Editing a minibinder against NrdH-redoxin

The target is NrdH-redoxin from Thermoplasmata: MLRTDEVLSAKPLGEDGFSTGSSKVVIYTSEGCPWCARTKQYLKSKGVSFKEINVSKNPAAIQDMIRVSGQTGTPVTVIKGQAVVGFDTARLDALLG

The starting minibinder is: GSSSSSDPYGVTPDEARYMIDVVKKAIDEIEKNPKKDPQTEHMYEVNIKQYNFLRKVLAKLES

All structures here are predicted, and the changes in binding come from a computational model's assessment of them, not from measurement.

What does p.Ala26Ser + p.Pro38Thr + p.Asn47His + p.Phe53Val do to the starting binder, our first reference? The variant scores far below it. In helix 2, Phe53 rests against target Lys57, Pro59 and Ile62, whereas the smaller valine has no lasting contact. Binder Tyr9, Val11 and Met19 also let go of Pro59. These losses probably outweigh the gains, which include Thr38 against target Trp35 and His47 against target Thr72.

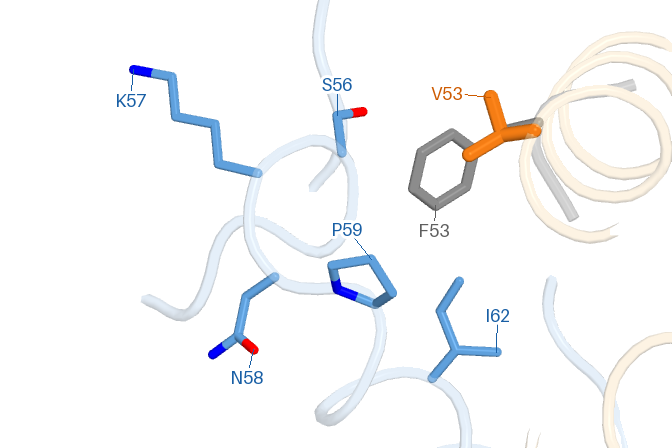
Binder p.Phe53Val near target Lys57, Pro59 and Ile62, with the old side chain gray, the new one orange and target residues blue. In every panel, a dashed line is a polar contact in that particular model; the text counts only contacts that most of the models share.

How does p.Gly10Pro + p.Ala26Glu + p.Gln39Leu fare? Predicted affinity is much lower. In the reference, Gln39 of helix 2 lies against target Trp35 and Phe87 and hydrogen-bonds to the Phe87 backbone, which a leucine side chain cannot do. That may contribute, but the variant cannot be placed reliably on the target, so the cause is uncertain.

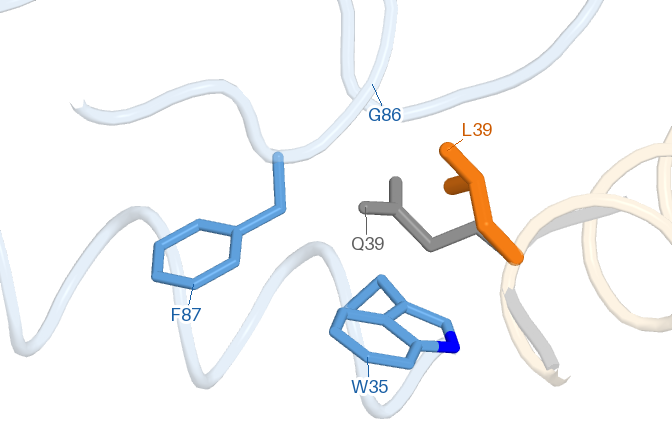
Binder p.Gln39Leu, overlaid on the reference pose beside target Trp35, Gly86 and Phe87.

What follows from p.Val22Phe + p.Ala26Gly + p.Asn47Ser? This step is predicted to impair binding severely and yields no trustworthy complex. In the reference, Val22 meets target Ile66 and Asn47 hydrogen-bonds to target Thr72. Phenylalanine might crowd the first site and serine fall short of the second, while glycine could loosen helix 1.

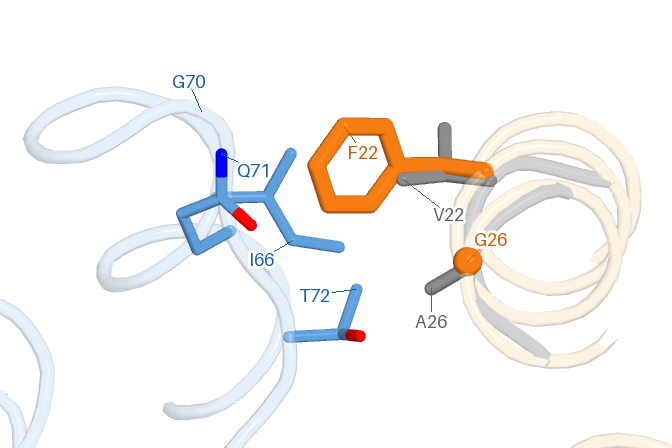
Binder p.Val22Phe + p.Ala26Gly, superimposed on the reference pose near target Ile66, Gln71 and Thr72.

And p.Tyr9Phe + p.Glu15Gln + p.His42Phe + p.Leu54Phe? This is expected to be a much weaker binder, and its position on the target is unresolved. His42 in helix 2 normally sits against target Cys33 and Trp35 and hydrogen-bonds to the Thr74 backbone. Phenylalanine keeps a ring but lacks the nitrogens for that bond, one possible cause among the four edits.

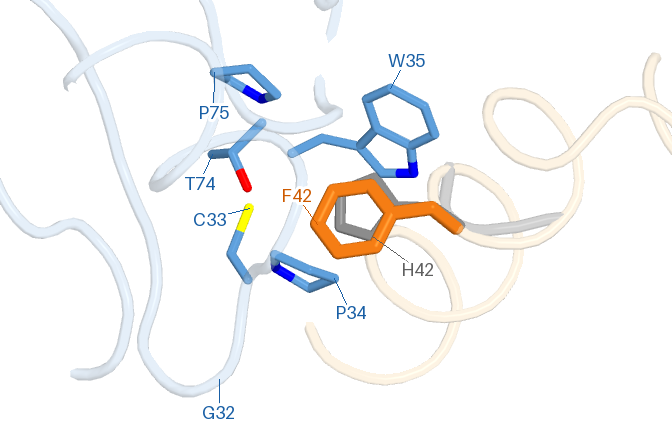
Binder p.His42Phe, laid over the reference pose by target Cys33, Trp35 and Thr74.

Where does p.Val11Ala + p.Ala26Val + p.Gln39Asp + p.Gln50Leu land? It scores far below the reference, with no dependable binding geometry. Alanine trims a loop residue that touches target Pro59 and Ala60. Aspartate is shorter than Gln39 and would bring a charge beside target Trp35 and Phe87, plausibly a poor match for those aromatic rings.

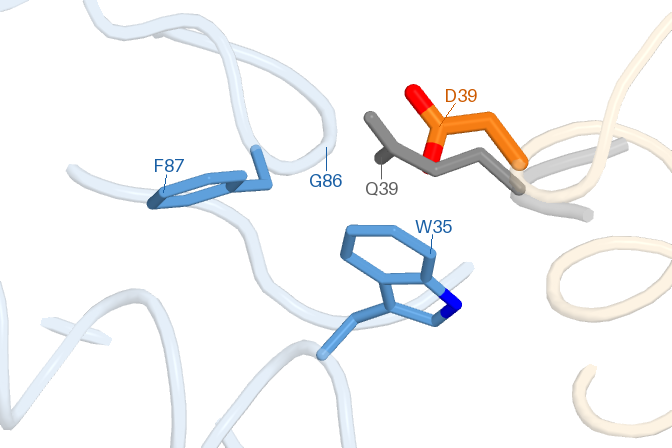
Binder p.Gln39Asp, overlaid on the reference pose near target Trp35 and Phe87.

What is the effect of p.Val23Tyr + p.Val46Leu + p.Phe53Val? It is predicted to be very damaging. Only the old contacts offer clues, since the new arrangement is uncertain. Binder Val23 and Val46 lie against target Thr72 and Gly73 respectively, where larger side chains may fit badly, and valine again removes the ring that covers target Pro59.

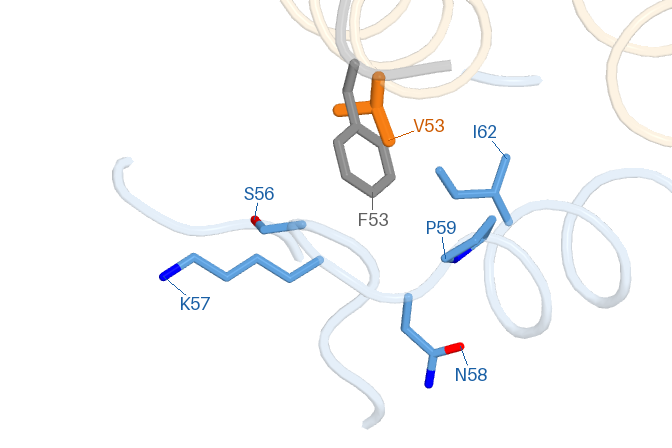
Binder p.Phe53Val, superimposed on the reference pose by target Lys57, Pro59 and Ile62.

How does p.Val11Tyr + p.His42Phe + p.Phe53Trp compare? Its predicted affinity is far lower, and no reliable complex emerges. The binder again gives up the His42 side chain that bonds to the backbone of target Thr74. Positions 11 and 53 both border target Pro59, so enlarging them together could also cause crowding.

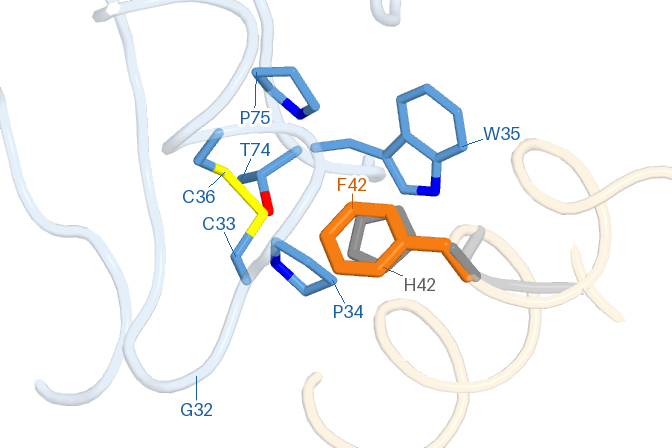
Binder p.His42Phe, placed on the reference pose near target Cys33, Trp35 and Thr74.

What happens with p.Val22Ile + p.Gln39Phe + p.Val46Lys + p.Gln50Ala? The set is predicted to be tolerated, scoring about level with the reference, and is not kept. Ile22 still meets target Ile66. Phe39 stays against target Trp35 but loses the bond to Phe87, while Lys46 reaches out to hydrogen-bond with target Ser30 and the backbones of Glu31 and Gly32. Gains and losses may cancel.

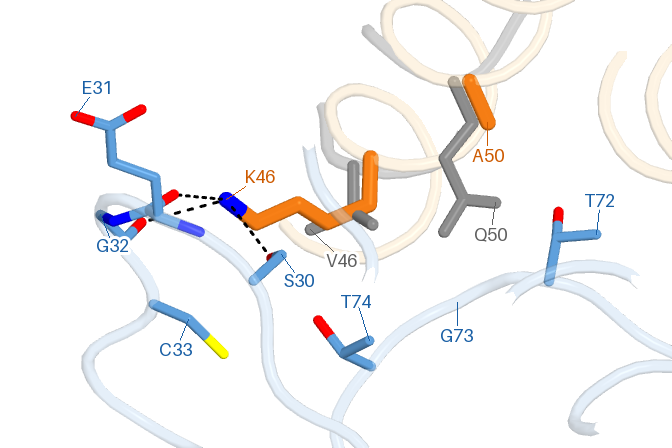
Binder p.Val46Lys + p.Gln50Ala with target Ser30 to Cys33 and Thr72 to Thr74.

What about p.Val46Phe + p.Asn47Leu + p.Phe53Tyr, all in helix 2? The result is expected to be a far weaker binder. Phe46 spreads across target Ser30, Val55, Gly73 and Thr74, and Tyr53 bonds to the backbone of target Lys57. However, Leu47 cannot hydrogen-bond to target Thr72, Tyr53 leaves target Ile62, and Met43 leaves target Thr74. These losses may matter more than the added packing.

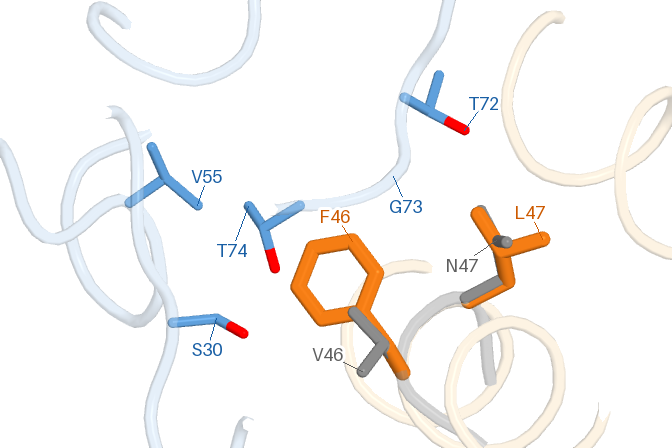
Binder p.Val46Phe + p.Asn47Leu near target Ser30, Val55 and Thr72, with the old binder overlaid on the new pose.

How does the binder respond to p.Glu15Gln + p.Lys35Ser + p.Pro38Glu? Predicted affinity is essentially unchanged, so the reference stays. In helix 1, Gln15 still touches target Gln63 but loses the hydrogen bond, suggesting that this bond is dispensable here. Glu38 settles against target Trp35, and the binder's loop position 35 has no persistent contact either way.

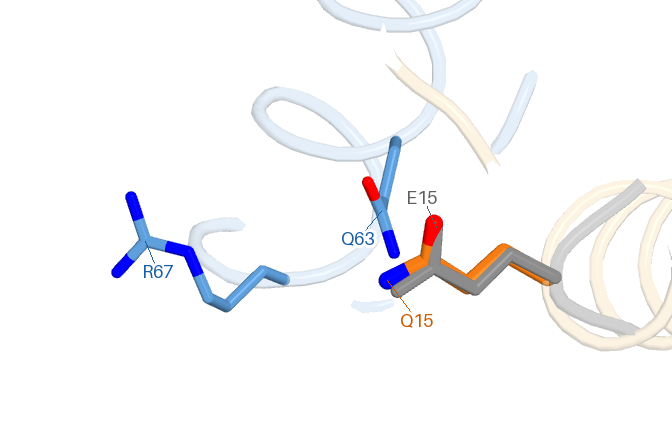
Binder p.Glu15Gln beside target Gln63 and Arg67.

What comes of p.Ser3Gly + p.Val23Ala + p.Asn47His + p.Phe53Tyr? This step is predicted to improve binding, and all four edits enter the new reference. His47 keeps the hydrogen bond to target Thr72, adds one to the Gly73 backbone and leans on Gln71 and Thr72. Tyr53 preserves the ring contacts with target Lys57, Pro59 and Ile62, while Gly3 makes no steady contact. His47 also appeared in the first step, so context seems to matter: here position 53 stays aromatic, and the smaller Ala23 may leave room beside target Thr72.

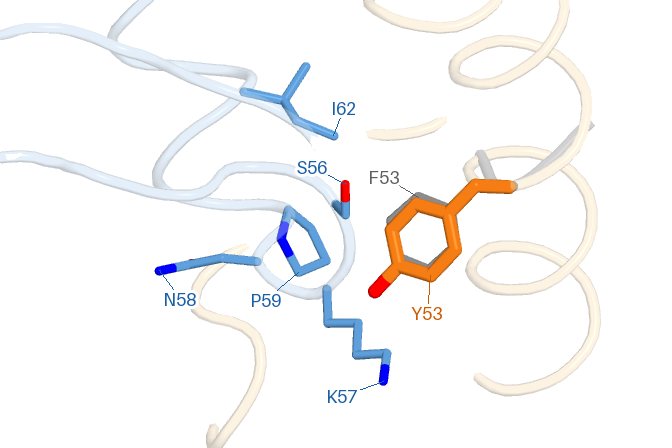
Binder p.Phe53Tyr beside target Lys57, Pro59 and Ile62.

What does p.Val11Gln + p.Met43Arg + p.Tyr53His do? It scores far below the new reference and has no convincing placement. Met43 in helix 2 lies against target Gly73, Thr74 and Val85, where arginine's charge could be costly to bury. The other two edits put more polar side chains around target Pro59, which may also hurt.

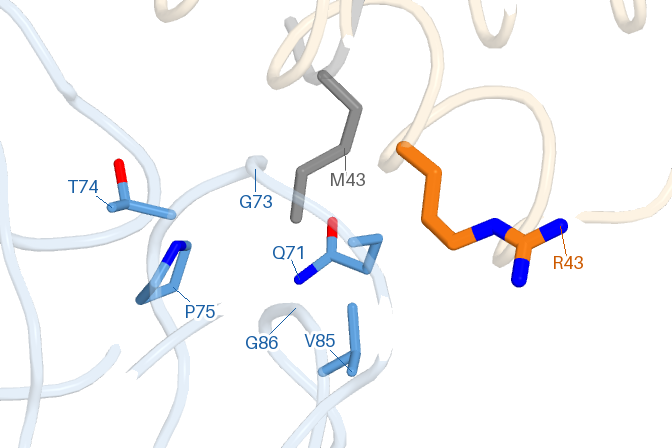
Binder p.Met43Arg near target Gly73, Thr74 and Val85.

How does p.Ser6Asp + p.Tyr18Trp + p.Lys25Arg turn out? It is predicted to be advantageous and becomes the reference. Tyr18 in helix 1 only grazes target Ile66, whereas the broader tryptophan packs against it, and binder Gln50 gains a hydrogen bond to the backbone of target Thr72. Asp6 and Arg25 have no lasting target contacts, so Trp18 is the likeliest contributor, though it is not tested alone.

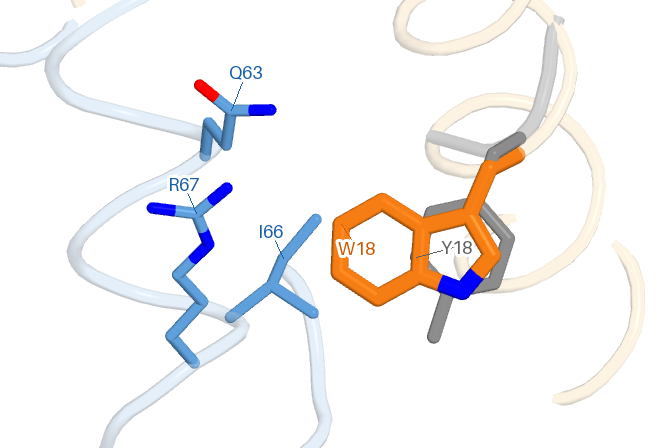
Binder p.Tyr18Trp with target Gln63, Ile66 and Arg67.

And p.Glu15Asp + p.Trp18Ile + p.Val46Ile + p.Tyr53His? Predicted affinity is much lower, and the complex is too uncertain to read. Isoleucine removes the broad ring from target Ile66. In the reference, Tyr53 covers target Lys57, Pro59 and Ile62 and bonds to the Lys57 backbone, a combination the shorter histidine may be unable to match.

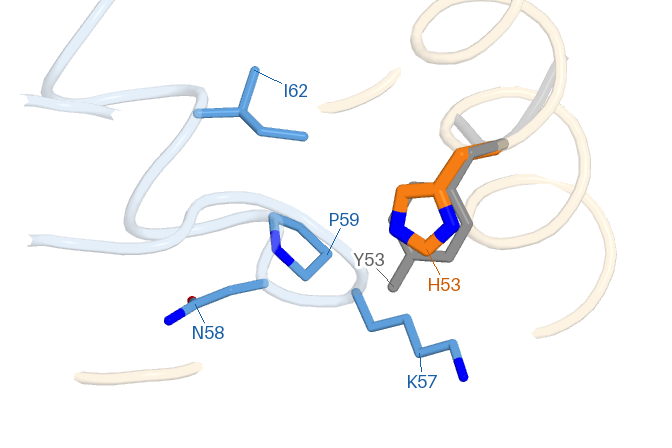
Binder p.Tyr53His, overlaid on the reference pose near target Lys57, Pro59 and Ile62.

What results from p.Tyr9Met + p.Val22Ile + p.His47Phe? These edits are predicted to impair binding sharply, leaving no well-defined fit. Phenylalanine cannot make the hydrogen bonds that His47 forms with target Thr72 and Gly73, and Met9 takes a ring away from target Pro59. Ile22 was part of a tolerated set earlier, which makes it a lesser suspect, although its surroundings have since changed.

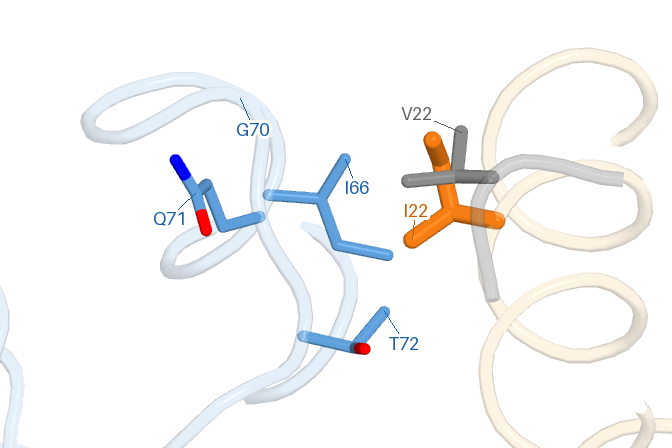
Binder p.Val22Ile beside target Ile66, Gln71 and Thr72.

Where does p.Ala23Glu + p.His42Tyr + p.His47Asn + p.Gln50Tyr lead? It scores far below the reference, and the binder is modelled in a different pose. Glu23 forms a salt bridge with target Lys44, Asn47 hydrogen-bonds to that lysine, and Tyr50 meets target Phe18 and Phe50. All four edited positions previously engaged the target's Thr72 to Thr74 loop, so the move probably reflects losing that hold.

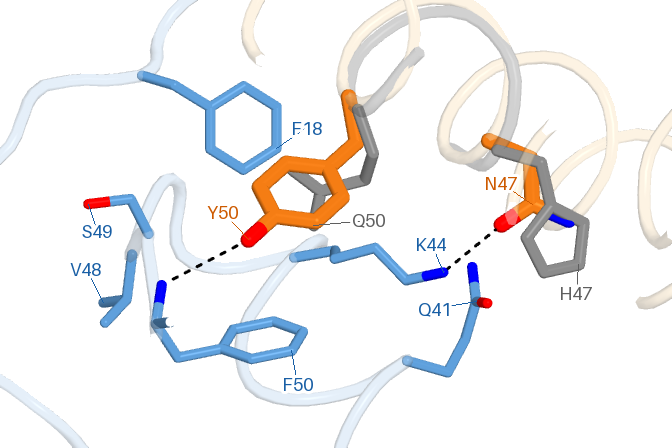
Binder p.Gln50Tyr + p.His47Asn near target Phe18, Lys44 and Phe50, with the old binder superimposed on the new pose.

The best design overall carries p.Ser3Gly + p.Ser6Asp + p.Tyr18Trp + p.Val23Ala + p.Lys25Arg + p.Asn47His + p.Phe53Tyr. It scores above the start and has a confidently predicted interface. Its sequence is: GSGSSDDPYGVTPDEARWMIDVAKRAIDEIEKNPKKDPQTEHMYEVHIKQYNYLRKVLAKLES

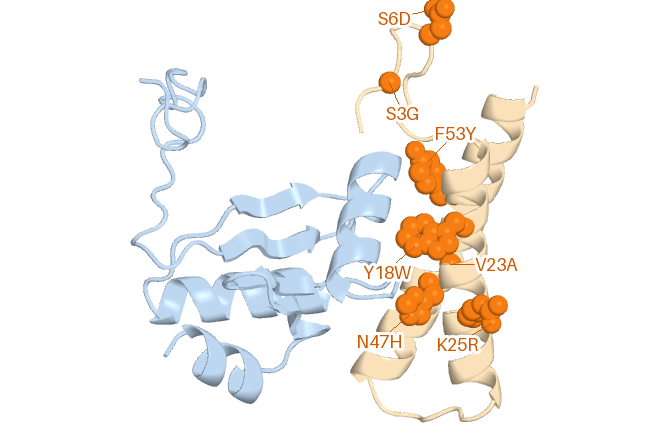
The final complex, with the target pale blue, the binder pale orange and side chains that differ from the start as orange spheres.

So what does this target want from a binder? The predictions favor nonpolar cover for target Pro59, Ile62 and Ile66. Binder Tyr9, Val11, Met19, Val22, Leu54 and Val57 supply it, along with a broad ring such as tryptophan at 18 and tyrosine or phenylalanine at 53.

Along the target's Gln71 to Thr74 loop, they favor side chains that both pack and hydrogen-bond, namely His42, His47 and Gln50, flanked by a small Ala23 and nonpolar Met43 and Val46. Binder Gln39 plays a similar double role at target Trp35 and Phe87, though phenylalanine there is tolerated in a set that includes Lys46.

The predictions disfavor sets that put valine, histidine or tryptophan at 53, phenylalanine or tyrosine at 42, leucine or phenylalanine at 47, or arginine at 43. Because every step combines several edits, each of these single-position preferences remains an inference.